Antibody Fv variants against a thiamine-binding protein domain-containing protein

Target sequence: MIIAELTITPLGEGTSVSKFVKEAFKAIRATGLKIELTPMSTVVEASSIDDIFRAVKLGEEAMLKLGAKRIIIDIKIDHRLDKDATMESKKRAVMEE

Starting heavy (HC) and light (LC) variable domains, each numbered sequentially: VH: QVQLQESGPGLVKPSETLSLTCTVSGFSVSSYDLHWVRQAPGKGLEWLGVIDTDGSTDYNTPFTSRLTISVDTSKNQFSLKLSSVTAADTAVYYCAREDNLYFDHWGQGTLVTVSS VL: EIVLTQSPDFQSVTPKEKVTITCRASQSVDFSLHWYQQKPDQSPKLLIKHADKLVSGIPSRFSGSGSGTDFTLTINSLEAEDAATYYCQQGFEDPPTFGQGTKLEIK

The two are predicted to dock like this:
């Protein structure tokens, strides 16, 4: 599995940012991927990098439909090829330390 | 052990307000988006509206002037009020819990008949 | 609003046959297409979520496939208890919408 942390931020929207983020999160959920919202980001578990970029594309498109004119996207991908990892196994490892 | 249960009058007179309550157990009403869906006799499913975890509501366009969805967190309940009913509002009314854009748990449904 | 069109509206089927029901969306819903079974006088029951993910406790003879606009529910080796009406639902865009339903009867 691949674990990714996504942040999609509209610029120049002032106090409307939460509406844009809410619609982007809904669009990312439509992928059916396993998702966890954190206070700072959306964490996604996928079997391919293409699924991560598809989730990002849907999130950005939701913001474009709302009229966003400038968007910053941050993606951190943990693609571990030496072990199979999930969001749950990464959380468990931290809690056991 | 997640359960939803509709309650309310089964007979409502035309022009009056239909009022239903959904009592939930096994989860908090504040933790999930909660929906009302109805089904006229022999017909398909019709989405009515939702109340989300922050208390915001959204209603299907035909019902925006007549429908109110509200939540009572202290009783672990959410409610539907549909004003100015007609015979066309005769249906089985379901409450449903949303998880990841699908409805994973439904109440058993309650038939509401609008009749003089 | 996204319209879901199911096919067929009605099908009379023999036990142990393979049954296929389709759902077509008026625009892409990605994988946010879900299937429900409704038996007479019962509430809908979720069978398949996100096009192809079988819900825990649902028999493995049920499967789903598709993405975007074209989706299929398949029942391999139909059983008598599968006589019901089947609905697809999209969650991609508000308002969530349902297909018109497909009624299966046992011959």
């Amino acid at each position: 599995m691949i674990i990714a942390e996504l942040t999609i931020t509209p610029l120049g929207e002032g106090t409307s940012v939460s509406k844009f983020v809410k619609e982007a999160f809904k669009a990312i959920r439509a992928t059916g991927l396993k998702i966890e919202l954190t206070p700072m980001s959306t964490v996604v578990e996928a079997s391919s990098i293409d699924d991560i970029f598809r989730a990002v594309k849907l999130g950005e498109e939701a913001m474009l439909k709302l009229g966003a004119k400038r968007i910053i996207i941050d993606i951190k991908i943990d693609h571990r090829l030496d072990k199979d990892a999930t969001m749950e196994s990464k959380k468990r490892a931290v809690m056991e330390e | 052990q997640v359960q939803l249960q509709e309650s309310g009058p089964g007979l409502v007179k035309p022009s009056e307000t239909l009022s239903l309550t959904c009592t939930v157990s096994g989860f908090s009403v504040s933790s999930y988006d909660l929906h009302w869906v109805r089904q006229a006799p022999g017909k398909g499913l019709e989405w009515l509206g939702v109340i989300d975890t922050d208390g915001s509501t959204d209603y299907n366009t035909p019902f925006t002037s007549r429908l109110t969805i509200s939540v009572d967190t202290s009783k672990n309940q959410f409610s539907l009020k549909l004003s100015s009913v007609t015979a066309a509002d005769t249906a089985v009314y379901y409450c449903a819990r949303e998880d990841n854009l699908y409805f994973d748990h439904w109440g058993q449904g309650t038939l509401v008949t609008v009749s003089s | 609003e996204i319209v879901l069109t199911q096919s067929p509206d009605f099908q009379s089927v023999t036990p142990k046959e393979k049954v296929t029901i389709t759902c077509r969306a008026s625009q892409s819903v990605d994988f946010s297409l879900h299937w429900y079974q409704q038996k007479p006088d019962q509430s809908p029951k979720l069978l398949i979520k996100h096009a192809d993910k079988l819900v825990s406790g649902i028999p493995s003879r049920f499967s789903g496939s598709g993405s975007g606009t074209d989706f299929t529910l398949t029942i391999n080796s139909l059983e008598a208890e599968d006589a019901a009406t089947y609905y697809c639902q999209q969650g991609f865009e508000d308002p969530p919408t349902f297909g018109q339903g497909t009624k299966l009867e046992i011959k």

Binding was never measured, and every structure and outcome described here is a computed prediction.

Candidate 1. The first substitution was HC Leu101→Asn in CDR-H3, where the leucine had rested against Lys26, Arg29 and Ala30 of a target helix. Predicted binding improved over the starting design. The asparagine still lay against target Arg29 and formed hydrogen bonds to that residue and to the backbone of Lys26, which probably outweighed the lost nonpolar contact. This candidate became the template, the best design so far and the basis for further substitutions.

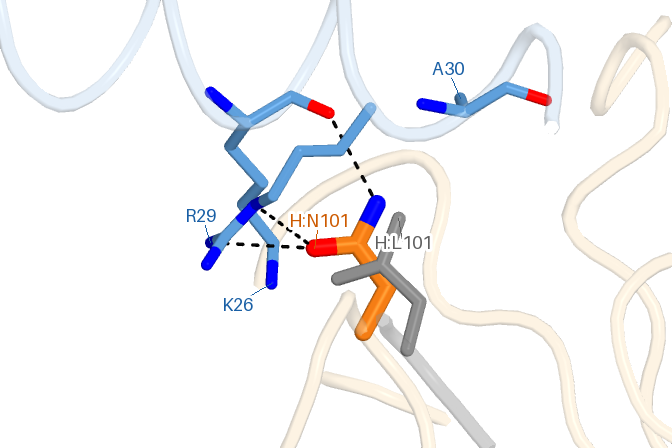
HC Leu101→Asn, with the old side chain in gray, the new one in orange and target Lys26, Arg29 and Ala30 in blue. Each close-up shows one of several predicted models, with close polar atoms joined by dashes; the description keeps to bonds found in a majority of the models.

Candidate 2. HC Ser56→Asp in CDR-H2 was combined with LC Pro96→Val in CDR-L3. Neither original residue had made lasting contact with the target. The predicted outcome, relative to the template, was a gain in binding, and both substitutions were carried forward. HC Asp56 formed a salt bridge with target Lys22, while LC Val96 found no regular partner. The new charge pair was a plausible cause, although neither substitution was examined alone.

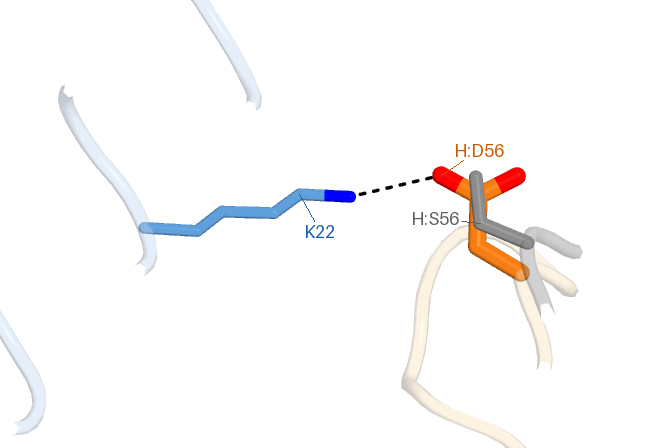
HC Ser56→Asp beside target Lys22.

Candidate 3. HC Asn101→Asp replaced the amide that had hydrogen-bonded to target Arg29 and the Lys26 backbone. The substitution greatly weakened modelled binding and was dropped. The aspartate only grazed target Arg29 and Ala30, and LC Asp30 lost contact with Ala30, though HC Asn100 gained a backbone hydrogen bond to Arg29. A carboxylate cannot donate a hydrogen bond to a backbone carbonyl, which may explain why similar shape was not enough.

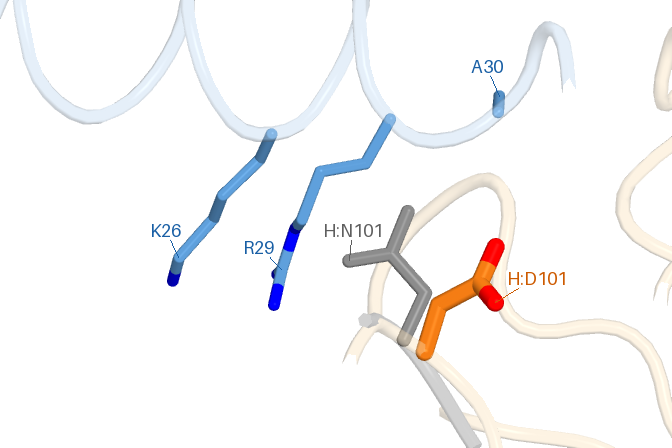
HC Asn101→Asp with target Lys26, Arg29 and Ala30.

Candidate 4. LC Glu93→Tyr altered a CDR-L3 residue that had formed a salt bridge with target Lys65. Computed binding deteriorated sharply versus the template, which was retained. The antibody could not be placed reliably on the target, so the tyrosine's contacts were unknown. Exchanging a negative charge for a bulky neutral ring presumably removed a useful attraction to the lysine.

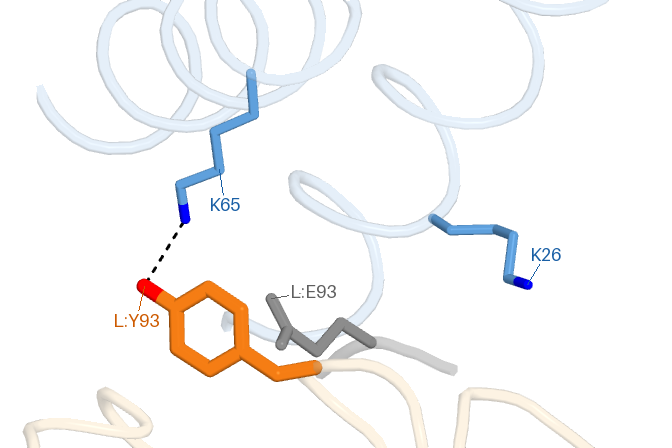
LC Glu93→Tyr with target Lys26 and Lys65.

Candidate 5. HC Asn100→Leu and HC Asn101→Phe made adjacent CDR-H3 positions hydrophobic. Both asparagines had touched target Arg29, and HC Asn101 had hydrogen-bonded to it and to the Lys26 backbone. Against the template, the predicted result was a large loss of binding, and neither substitution was kept. No dependable arrangement of the complex emerged. The phenyl ring may have crowded the helix, but its effect could not be separated from that of the leucine.

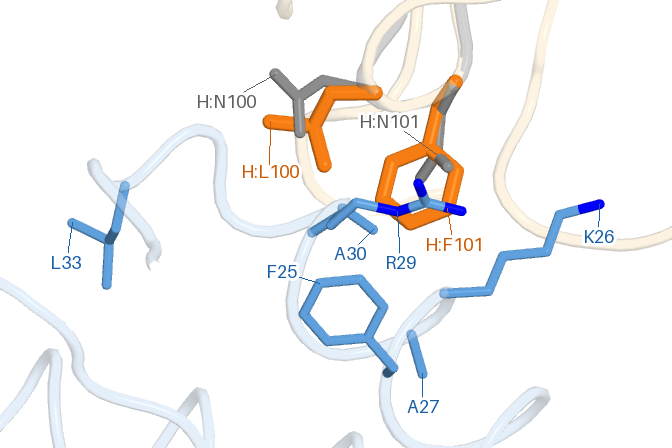
HC Asn100→Leu and HC Asn101→Phe, overlaid on the template's pose, with target Phe25, Lys26, Ala27, Arg29, Ala30 and Leu33.

Candidate 6. HC Asn101→Leu was paired with LC Ser32→Ala in CDR-L1. The asparagine had hydrogen-bonded to target Lys26 and Arg29, while the serine had lain against target Ala30 and shared a main-chain hydrogen bond with it. The pair strengthened predicted binding and gave the new template. HC Leu101 again covered target Lys26, Arg29 and Ala30, and LC Ala32 preserved the serine's contacts. Since candidate 1 had favored asparagine over leucine, the alanine may have supplied the gain through a better nonpolar fit, but it was never tried alone and the surrounding sequence had changed.

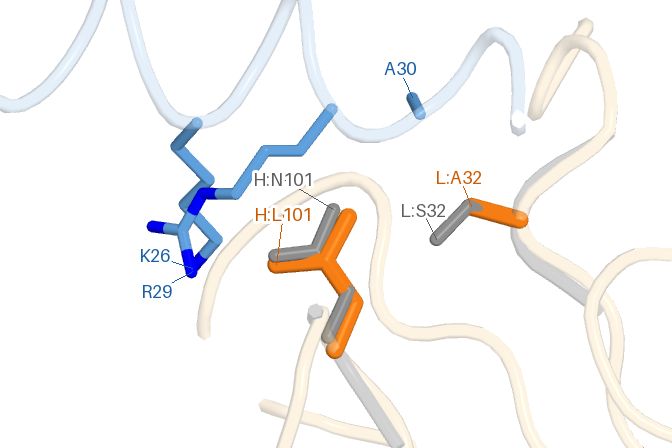
HC Asn101→Leu and LC Ser32→Ala with target Lys26, Arg29 and Ala30.

Candidate 7. HC Asp56→Pro and HC Glu98→Asp, the latter in CDR-H3, changed residues that had formed salt bridges with target Lys22 and Arg29, respectively. Modelled binding fell far below that of the template, and both were discarded. The position of the antibody was too uncertain for contacts to be assigned. Proline removed a charge and restricted the backbone, while aspartate shortened the reach toward the arginine, so either could have been responsible.

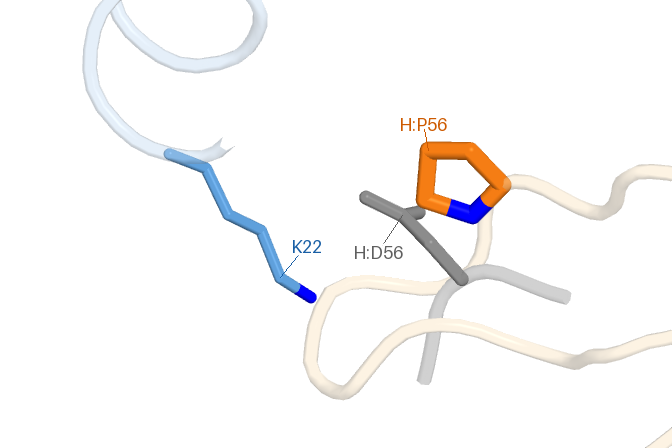
HC Asp56→Pro beside target Lys22.

Candidate 8. LC His50→Leu replaced a CDR-L2 ring that had sat against Gly32 in a target loop. Compared with the template, the computed outcome was a large loss of binding, so the histidine stayed. Leucine still touched target Gly32, and HC Asn100 settled against Arg29, but LC Lys53 lost its hydrogen bond to the Gly32 backbone. The histidine may therefore have helped align its own loop with the target's.

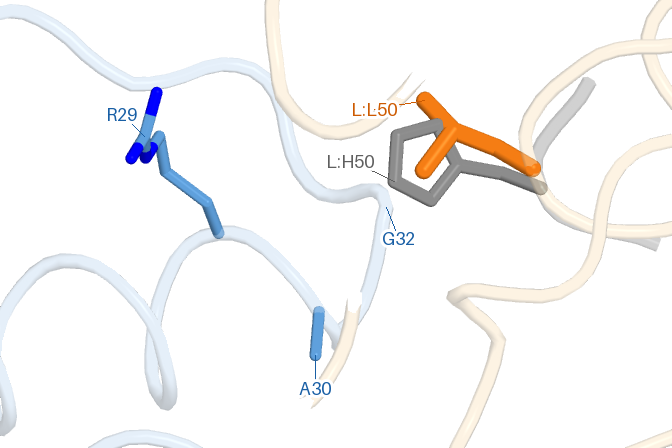
LC His50→Leu with target Arg29, Ala30 and Gly32.

Candidate 9. LC Asp30→Leu in CDR-L1 accompanied LC Glu93→Gln. The aspartate had paired with target Arg54 and touched Ala30 and Leu58, while the glutamate had paired with Lys65. Together the substitutions severely weakened predicted binding and were not adopted. Leucine kept the packing, but both salt bridges disappeared and glutamine only brushed target Lys65. LC Phe31 also lost contact with target Arg54, and LC Lys53 lost its bond to Gly32. Removing negative charge opposite basic residues was the likely cause, with each substitution's share unresolved.

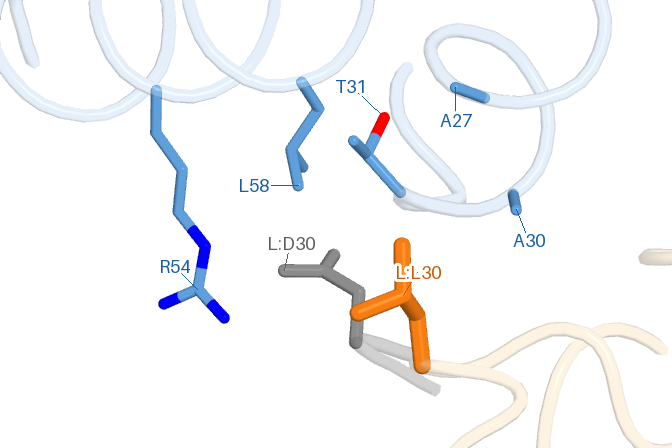
LC Asp30→Leu with target Ala27, Ala30, Thr31, Arg54 and Leu58.

Candidate 10. LC Asp94→Leu changed the CDR-L3 residue that had formed a salt bridge with target Lys26. Predicted binding deteriorated versus the template, though less steeply than in the preceding candidate, and the aspartate was kept. Leucine made no persistent contact with the target, suggesting that this position contributed through charge and offered little opportunity for hydrophobic packing.

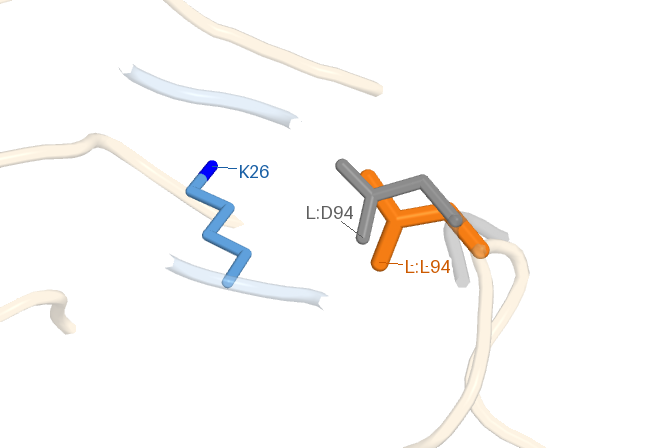
LC Asp94→Leu beside target Lys26.

Candidate 11. HC Asn100→Tyr and LC His50→Tyr enlarged residues that had, respectively, brushed target Arg29 and rested on Gly32. The modelled result was a heavy loss of binding relative to the template, which stood unchanged. The prediction did not settle on a trustworthy complex. One or both rings may have been too bulky, but there were no reliable contacts to confirm this.

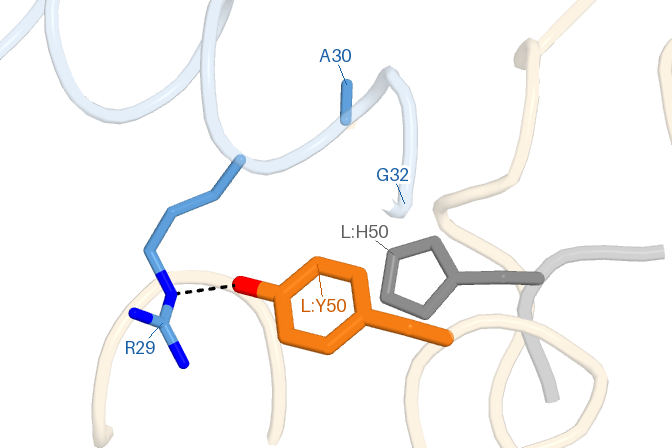
LC His50→Tyr with target Arg29, Ala30 and Gly32.

Candidate 12. HC Asp54→Asn in CDR-H2 and HC Glu98→Tyr neutralized salt-bridge partners of target Lys22 and Arg29, respectively. The pair greatly weakened computed binding and was set aside. The asparagine scarcely reached target Lys22, the tyrosine had no stable partner, and HC Asp56 lost its own bridge to Lys22. The loss probably reflected poorer charge complementarity, although it could not be assigned to one substitution.

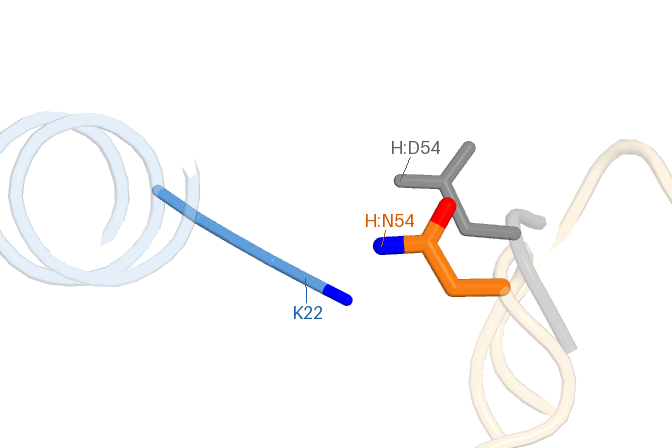
HC Asp54→Asn beside target Lys22.

Candidate 13. LC Asp30→Ser shortened the residue that had formed a salt bridge with target Arg54 and lain against Ala30 and Leu58. Predicted binding dropped steeply from that of the template, and the serine was rejected. It touched target Ala30 and hydrogen-bonded to its backbone but engaged neither Arg54 nor Leu58, and LC Lys53 lost its bond to Gly32. Taken with candidate 9, this suggested that neither packing nor a neutral hydrogen bond could replace the charge.

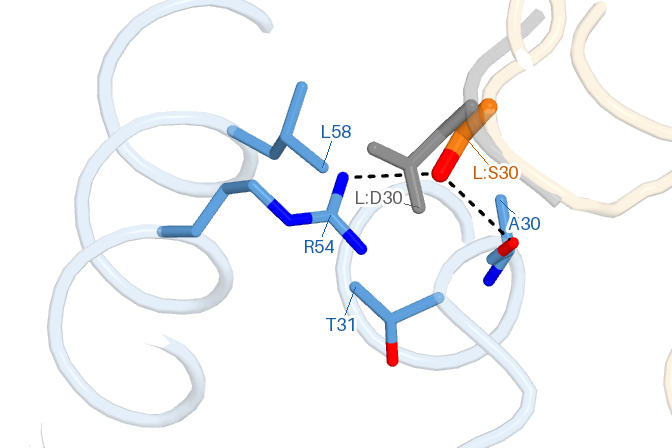
LC Asp30→Ser with target Ala30, Thr31, Arg54 and Leu58.

Candidate 14. HC Asn100→Gln was combined with LC Phe31→Asn in CDR-L1. HC Asn100 had only grazed target Arg29, whereas the phenylalanine had pressed against Thr31 and Arg54 and made a main-chain hydrogen bond with Ala30. The predicted outcome was a large loss of binding against the template, so neither was kept. HC Gln100 touched target Arg29 and Gly32 and hydrogen-bonded to the Gly32 and Leu33 backbone, while LC Asn31 bonded to the Thr31 backbone. HC Asp99 gained a salt bridge to target Arg29, and LC His50 reached Ala30 and Thr31. However, HC Leu101 left target Lys26 and Arg29, and LC Asp30 left Ala30. The new polar contacts apparently did not repay the lost packing.

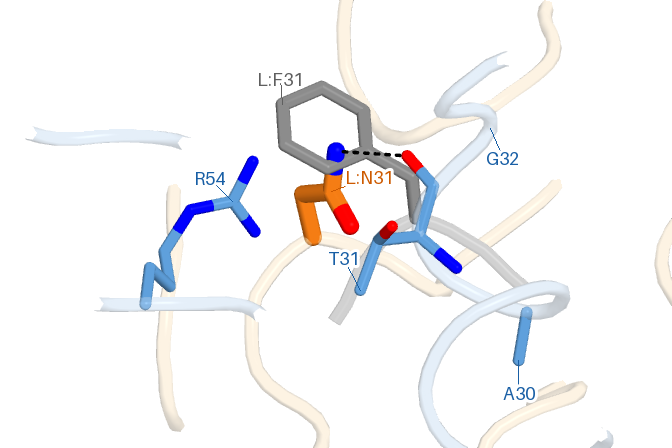
LC Phe31→Asn with target Ala30, Thr31, Gly32 and Arg54.

Candidate 15. HC Asn100→Gln was paired with HC Leu101→Gln. The asparagine had lightly touched target Arg29, and the leucine had covered Lys26, Arg29 and Ala30. These substitutions sharply weakened modelled binding, leaving the template in place. HC Gln100 lay against target Arg29, and HC Gln101 touched Ala30 and hydrogen-bonded to the Lys26 backbone. Meanwhile, HC Glu98 lost its bridge to target Arg29, LC Asp30 its contact with Ala30, and LC Phe31 its main-chain bond to Ala30. The longer amides may have displaced these neighbors.

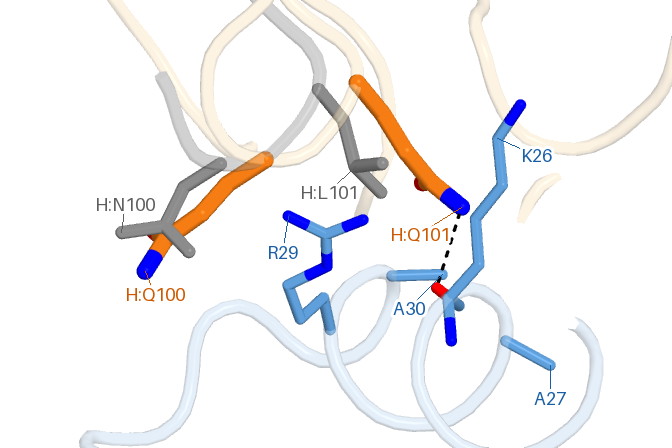
HC Asn100→Gln and HC Leu101→Gln with target Lys26, Ala27, Arg29 and Ala30.

Candidate 6 was the best design overall, with a confidently modelled interface and far better predicted binding than the start. It carried HC Ser56→Asp, LC Ser32→Ala and LC Pro96→Val, with HC position 101 back at leucine.

Final sequence: VH: QVQLQESGPGLVKPSETLSLTCTVSGFSVSSYDLHWVRQAPGKGLEWLGVIDTDGDTDYNTPFTSRLTISVDTSKNQFSLKLSSVTAADTAVYYCAREDNLYFDHWGQGTLVTVSS VL: EIVLTQSPDFQSVTPKEKVTITCRASQSVDFALHWYQQKPDQSPKLLIKHADKLVSGIPSRFSGSGSGTDFTLTINSLEAEDAATYYCQQGFEDPVTFGQGTKLEIK

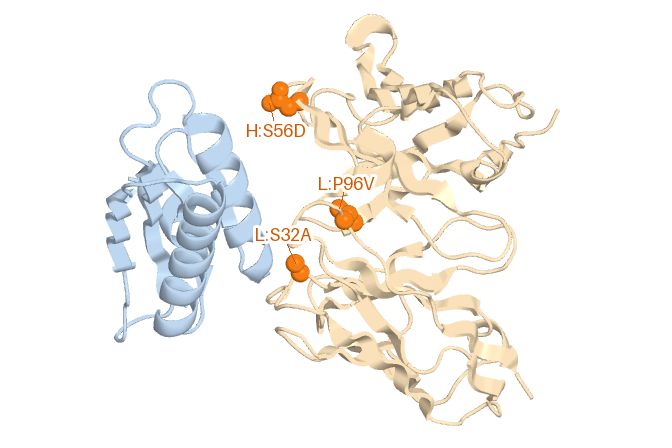
The whole final complex, with the target in pale blue, the antibody in pale orange and side chains that differ from the start as orange spheres.

The predictions favored a binder that met this basic, largely helical surface with acidic side chains. HC Asp52, Asp54 and Asp56 gathered around target Lys22, and HC Glu98 paired with target Arg29. LC Asp30, Glu93 and Asp94 faced target Arg54, Lys65 and Lys26, respectively.

Around target Ala30, the favored design provided nonpolar packing from HC Leu101 and from LC Phe31, Ala32 and Phe92, while LC His50 and Lys53 held the target loop at Gly32. HC position 101 also accommodated asparagine, but not aspartate. The predictions argued against neutralizing the acidic contacts, replacing LC His50, or trading central packing for extra hydrogen bonds at the loop. Larger residues at HC position 100 were also disfavored, although they appeared only alongside other substitutions.